An arginine projects from a helix of the manganese transport regulator of Bacillota, offering a binder both a positive charge and a long side chain to lie against. Nearby are an asparagine, several nonpolar residues and a loop bearing a tyrosine.

The target sequence is: MLSPSLEDYLEEIYRFSLHNDVVRVSDIAACLDVTMPSVNSAIRKLSNENYLIYKRYKELVLTNKGRRVGKFLVERNSILQKFLQVINSACDVKAEAEAMEHYLSLPTIRSIESLLDFMESNRDCYKKFLEHCRHRQEKGLGLVNGYKD

The starting minibinder, of 66 residues, is: RSLRERFELLLAFLRRQGFDEEDIEFFRDNSEDHRAESREAFEEYLDYLEEEYAADDPEYRRLRRQ

Modelled complex:
């Protein structure tokens, strides 16, 4: 089980690997706004668990396990960003998806994905959902809308 | 300076940059594996580490010239 921090590192390493033959520590450090020692510590932990290896001359390469899990992490982030948009949240979608993604179970991700597919396939239902959201907000209904903002 | 001396200079620099002893031992263990293969493999590993972690740092470049 990867910690939230290690998941963020693996996700970013995977994103870089899609567009670059070589993944550099300095690039990861810049992207995540962390120090190179911190990146190296994460890489060592990921390597110890067989998510990535150093090729003979230091080239950082994802294993099949690393690519499979990295792909899942990227897609999970994308699904959660879309979920926040579909449920009509006015939040900072990227920041909120990143904050919550590490704590959701696979059954929950599966259910969210199913909900997204359902609403995408049933546009009339989705329009009714949006009308309902507008009504609740206008009438101050529910926990947050009824709380003095 | 010999390749071993360059390597130890680099490790000392990395310690000052915040790499802990577990990181340093990782670099050292990997260097020993490369050295067992050949001097050329060791030099390539050292070149890689310098490029990744130190090449643009003025302090390291100064240390290197001594």
């Amino acid at each position: 089980m990867l910690s939230p921090s290690l998941e963020d590192y693996l996700e970013e390493i995977y994103r870089f690997s899609l567009h670059n033959d070589v993944v550099r520590v300095s690039d990861i450090a810049a992207c995540l706004d962390v120090t190179m020692p911190s990146v190296n510590s994460a890489i060592r932990k990921l390597s110890n668990e067989n998510y990535l290896i150093y090729k003979r001359y230091k080239e950082l390469v994802l294993t099949n396990k690393g690519r499979r899990v990295g792909k899942f992490l990227v897609e999970r982030n994308s699904i959660l960003q879309k979920f926040l948009q579909v449920i009509n949240s006015a939040c900072d979608v990227k920041a909120e998806a990143e904050a919550m993604e590490h704590y959701l179970s696979l059954p929950t991700i599966r259910s969210i994905e199913s909900l997204l597919d359902f609403m995408e396939s049933n546009r009339d239902c989705y329009k009714k959902f949006l009308e309902h959201c507008r009504h609740r907000q206008e009438k101050g209904l529910g926990l947050v809308n009824g709380y003095k903002d | 300076r010999s390749l071993r001396e360059r390597f130890e200079l680099l490790l000392a620099f990395l310690r000052r940059q915040g790499f802990d002893e577990e990181d340093i031992e990782f670099f050292r263990d990997n260097s020993e594996d490369h050295r067992a293969e050949s001097r050329e493999a060791f030099e390539e590993y050292l070149d890689y580490l310098e490029e990744e972690y130190a090449a643009d740092d003025p302090e390291y470049r100064r240390l290197r010239r001594q």

All structures and outcomes here are computed predictions, not measurements. Each design is compared with the best so far, called the reference.

Initially, binder Asp20, Glu22 and Asp23 form salt bridges with that arginine, target Arg44, while binder Phe26 lies against it. The binder's third helix reaches target Arg24, Val25 and Lys58.

With aspartate 23 to glycine and phenylalanine 26 to tyrosine, the modelled complex seems more loosely bound. No reliable binding geometry emerges. Glycine cannot reproduce the aspartate's bonds to target Asn40 and Arg44 and may weaken the second helix, while tyrosine adds a hydroxyl to a ring that lay against target Arg44 and Tyr54.

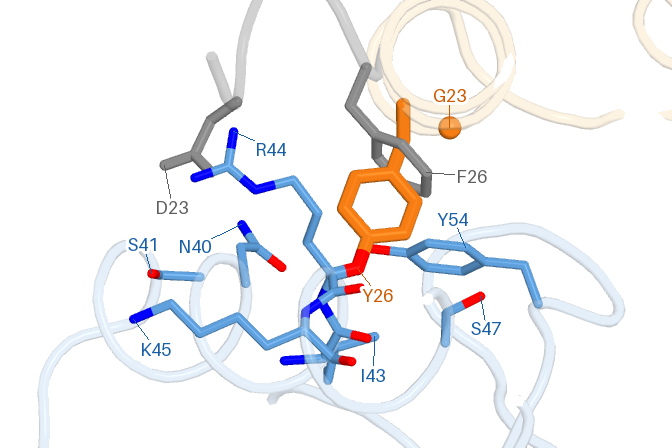
Aspartate 23 to glycine and phenylalanine 26 to tyrosine, old side chains gray and new orange, with target Asn40, Arg44 and Tyr54 in blue. Dashes in these pictures mark polar contacts in a single prediction; the text counts only contacts that most of the models share.

If phenylalanine 19 to valine and glutamate 44 to tryptophan are engineered in, the target is predicted to find the binder a looser partner. Its placement becomes uncertain. Valine may be too short to replace the loop ring covering target Met36, Pro37 and Asn40, and tryptophan adds bulk beside target Tyr57.

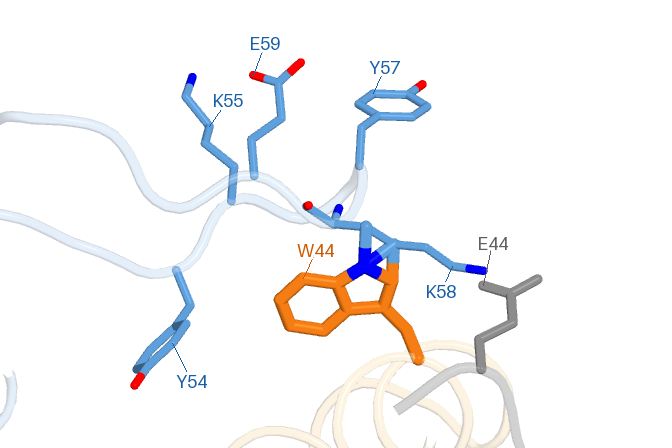
Glutamate 44 to tryptophan, near target Tyr57 and Lys58.

If the binder undergoes glutamate 44 to isoleucine and glutamate 52 to tryptophan, the complex is expected to form less readily. The docking is unresolved. Binder Glu52 had rested against target Arg24 and hydrogen-bonded to the Val25 backbone, a role that an indole probably cannot fill.

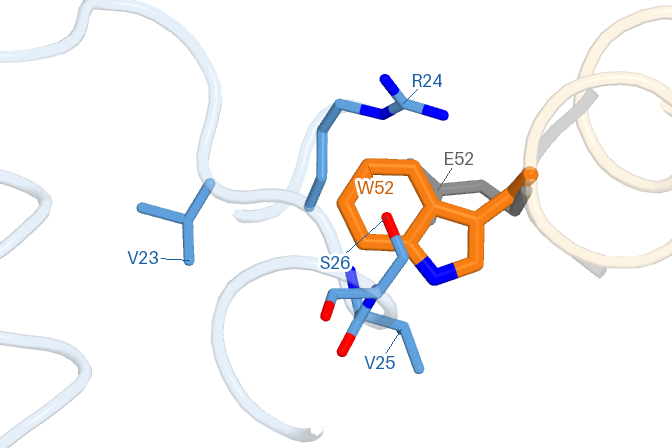
Glutamate 52 to tryptophan, overlaid on the reference pose beside target Arg24 and Val25.

With phenylalanine 19 to tryptophan and glutamate 37 to leucine, predicted binding is looser. The model finds no convincing arrangement. Leucine forfeits a salt bridge to target Arg56, and the larger ring may fit poorly over target Pro37.

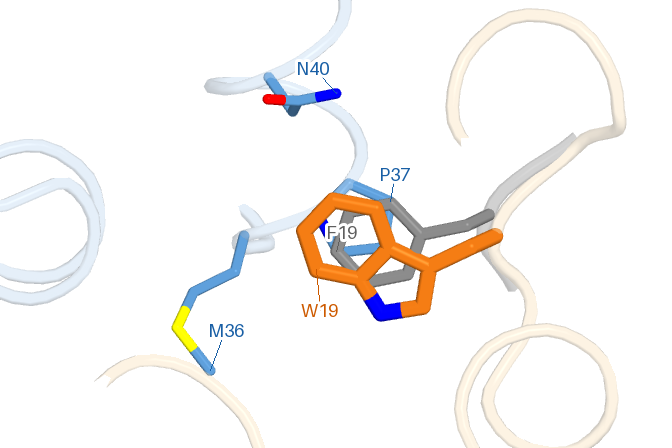
Phenylalanine 19 to tryptophan, near target Met36, Pro37 and Asn40.

If aspartate 23 to asparagine and asparagine 30 to isoleucine are introduced, the target is predicted to find the binder a far tighter partner. Binder Asn23 gives up the salt bridge to target Arg44 but hydrogen-bonds to Asn40, Ser41 and the backbone of Pro37 and Ser41. An amide donates as well as accepts hydrogen bonds, which plausibly suits this helix. Binder Ile30 meets target Lys55, where asparagine had no steady contact. Although binder Asp20 and Glu37 also lose their salt bridges, the pair is carried into a new reference.

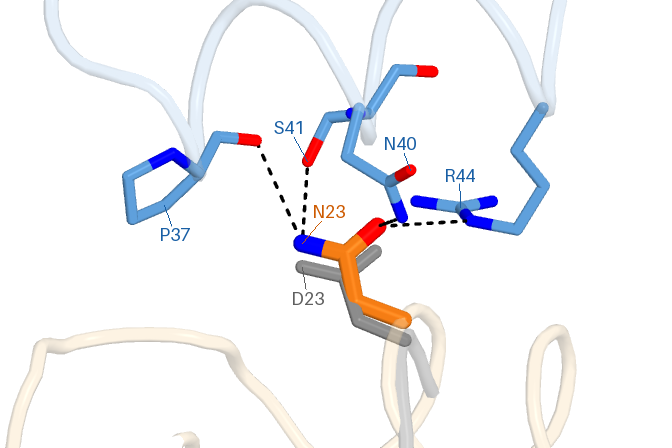
Aspartate 23 to asparagine, near target Pro37, Asn40, Ser41 and Arg44.

After glutamate 52 to histidine and tyrosine 53 to isoleucine, the complex is expected to form far less readily. No dependable pose remains. In the reference, binder Glu52 pairs with target Arg24 and bonds to the Val25 and Ser26 backbone, while binder Tyr53 covers target Val25 and Met36. The substitutions probably remove the third helix's anchor.

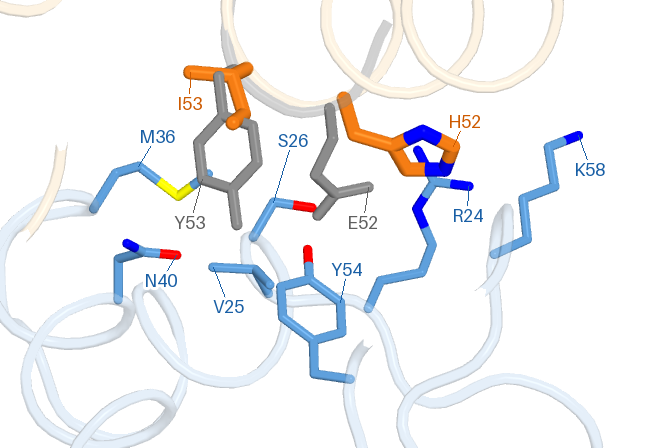
Glutamate 52 to histidine and tyrosine 53 to isoleucine, overlaid on the reference pose beside target Arg24, Val25 and Met36.

With phenylalanine 26 to threonine, glutamate 44 to glutamine and glutamate 52 to leucine, the modelled complex seems far looser. Its geometry is unclear. The binder lacks both the ring that spanned target Ile43, Arg44 and Tyr54 and the charge that matched target Arg24.

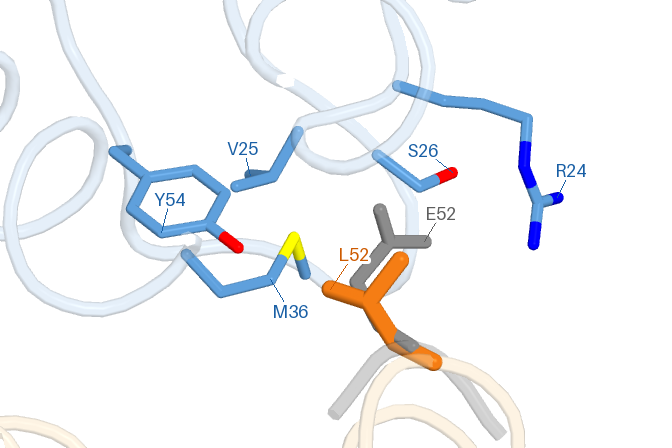
Glutamate 52 to leucine, overlaid on the reference pose beside target Arg24, Val25 and Ser26.

Engineering in asparagine 23 to aspartate, serine 31 to alanine and tyrosine 53 to phenylalanine is predicted to make a looser partner. Binder Asp23 regains target Arg44 but loses the bonds to Pro37 and Ser41. Binder Phe53 keeps its nonpolar contacts but lacks the hydroxyl that bonded to target Asn40 and Tyr54. Either loss could matter; position 31 has no steady contact.

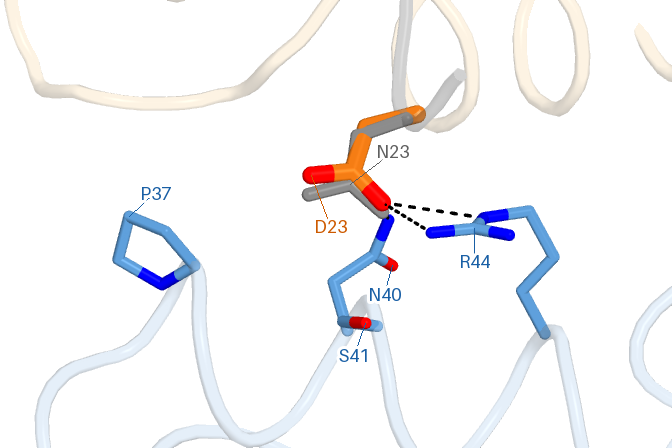
Asparagine 23 to aspartate, near target Asn40, Ser41 and Arg44.

If the binder undergoes asparagine 23 to aspartate, glutamate 51 to arginine and tyrosine 53 to phenylalanine, the complex is expected to form far less readily. The same hydrogen bonds disappear, as do contacts with target Lys55. Binder Arg51 only grazes target Arg24, though repulsion between them may contribute.

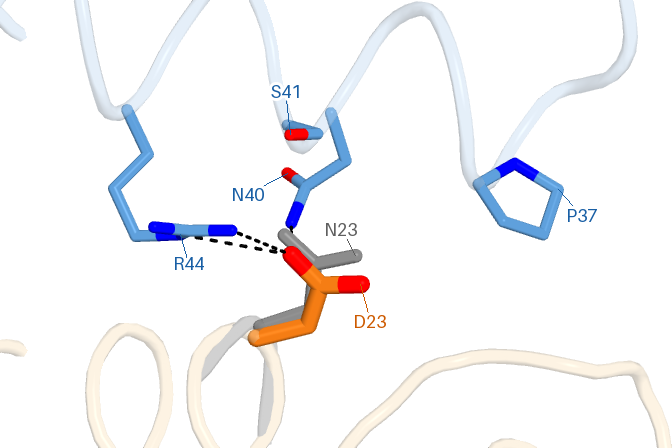
Asparagine 23 to aspartate, with target Pro37, Asn40, Ser41 and Arg44.

With glycine 18 to methionine and phenylalanine 27 to histidine, predicted binding is far looser. The binder cannot be placed reliably. Its loop beside target Pro37 may need glycine's flexibility, and histidine is more polar than the ring that lay against target Asn40.

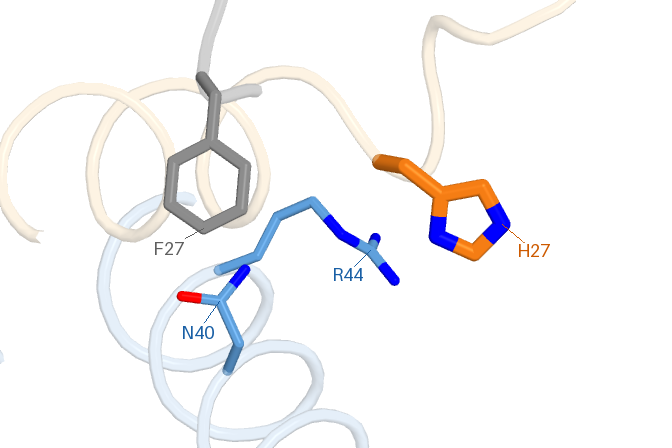
Phenylalanine 27 to histidine, overlaid on the reference pose beside target Asn40 and Arg44.

Given phenylalanine 19 to alanine and aspartate 20 to tyrosine, the target is predicted to find the binder a far looser partner. The pose is again uncertain. Binder Asp20 has no steady contact in the reference, so suspicion falls on removing the ring that covered target Met36, Pro37 and Asn40.

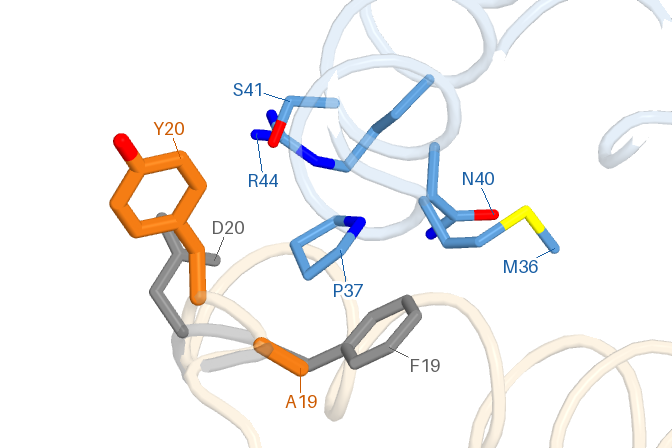
Phenylalanine 19 to alanine and aspartate 20 to tyrosine, overlaid on the reference pose beside target Met36, Pro37 and Asn40.

After glutamate 22 to glutamine, glutamate 44 to asparagine and glutamate 52 to proline, the complex is expected to form far less readily. No clear docking emerges. The charges paired with target Arg44 and Arg24 are gone, and proline may distort the third helix.

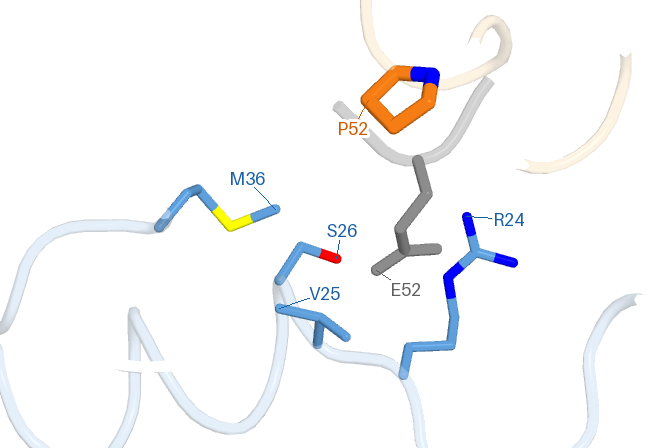
Glutamate 52 to proline, overlaid on the reference pose beside target Arg24 and Val25.

With histidine 34 to alanine, glutamate 43 to glutamine and glutamate 44 to aspartate, the modelled complex seems more tightly bound. Histidine had bonded to the target's Lys55 backbone; alanine instead sits against Tyr57. Binder Asp44 forms a salt bridge with target Lys58, where glutamate only brushed Tyr57, and binder Ile30 moves from target Lys55 to Tyr54. Shorter side chains may let the target's loop settle closer. Position 43 makes no steady contact, but all three substitutions join the reference.

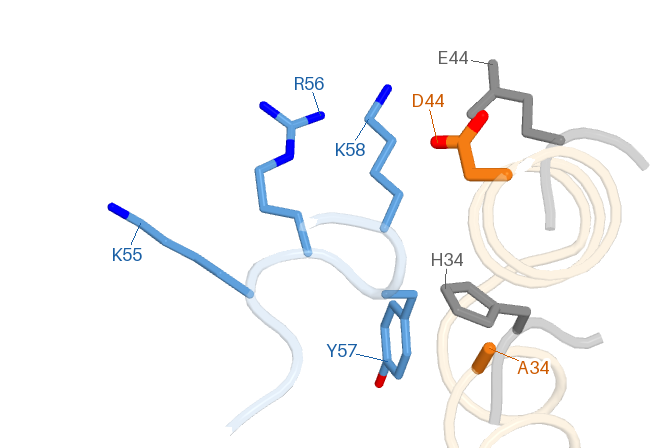
Histidine 34 to alanine and glutamate 44 to aspartate, near target Lys55, Tyr57 and Lys58.

If phenylalanine 7 to glutamate, aspartate 33 to alanine and alanine 41 to glutamate are engineered in, the target is predicted to find an essentially unchanged partner. Binder Glu41 adds a salt bridge to target Arg56, while binder Ala33 trades a backbone hydrogen bond to target Tyr57 for nonpolar contact. Position 7 stays off the interface, and the reference stands.

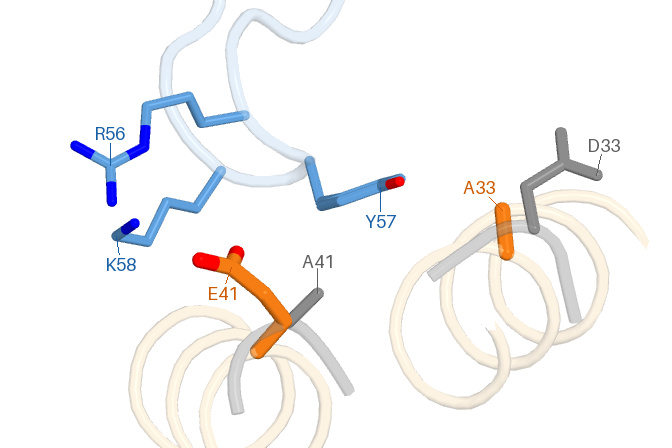
Aspartate 33 to alanine and alanine 41 to glutamate, near target Arg56, Tyr57 and Lys58.

If the binder undergoes only aspartate 33 to alanine and alanine 41 to glutamate, the complex is expected to form less readily. The same salt bridge appears, but binder Phe26 loses target Ile43 and Ser47. Direct contacts do not explain why position 7 makes a difference.

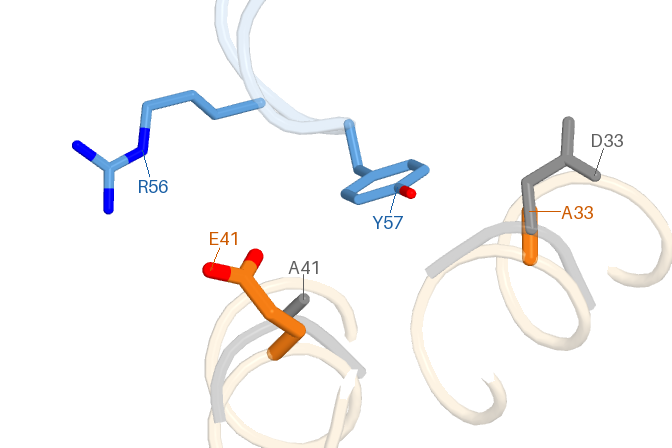
Aspartate 33 to alanine and alanine 41 to glutamate, beside target Arg56 and Tyr57.

With phenylalanine 27 to methionine and aspartate 33 to alanine, the modelled complex seems more tightly bound. Binder Met27 only skims target Asn40, where the ring had rested, and binder Ala33 brushes target Tyr57 without the former hydrogen bond. These lighter contacts do not explain the gain. Both substitutions are kept.

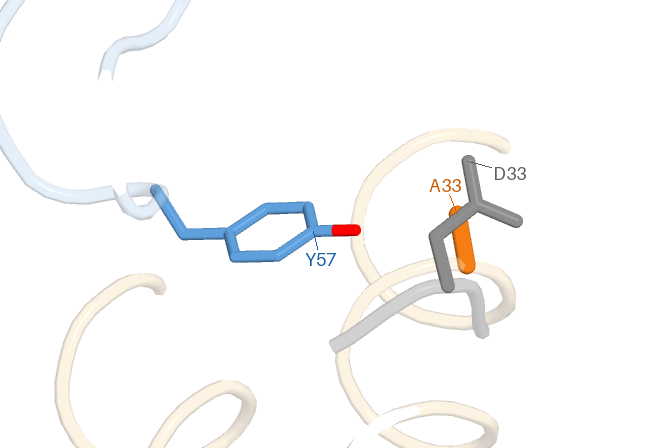
Aspartate 33 to alanine, beside target Tyr57.

This design is the best overall, predicted to bind far more tightly than the start. It carries Asn23, Met27, Ile30, Ala33, Ala34, Gln43 and Asp44.

Its sequence is: RSLRERFELLLAFLRRQGFDEENIEFMRDISEAARAESREAFQDYLDYLEEEYAADDPEYRRLRRQ

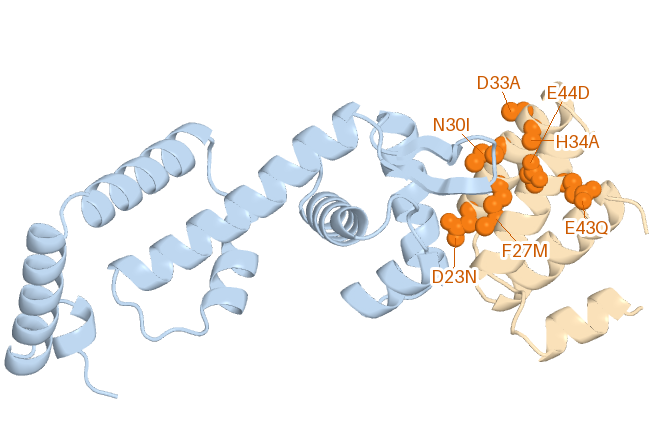
The final complex, target pale blue and binder pale orange, with substituted side chains as orange spheres.

Along the target's helix, the predictions favor phenylalanines at binder positions 19 and 26, a neutral amide at 23 for target Asn40 and Ser41, and glutamate at 22 for target Arg44. Around target Tyr54, Tyr57 and Lys58, they favor isoleucine at 30, alanines at 34 and 41, aspartate at 44 and the retained tyrosines at 45 and 48. Near target Arg24 and Val25, they favor a carboxylate at 52 and tyrosine at 53.

Because the substitutions come in groups, these preferences are inferences. They argue against resizing binder Phe19, replacing binder Glu52 or putting glycine or proline into the contacting helices. They also caution against pursuing salt bridges for their own sake, since predicted binding here can tighten as one is lost and loosen as one is gained.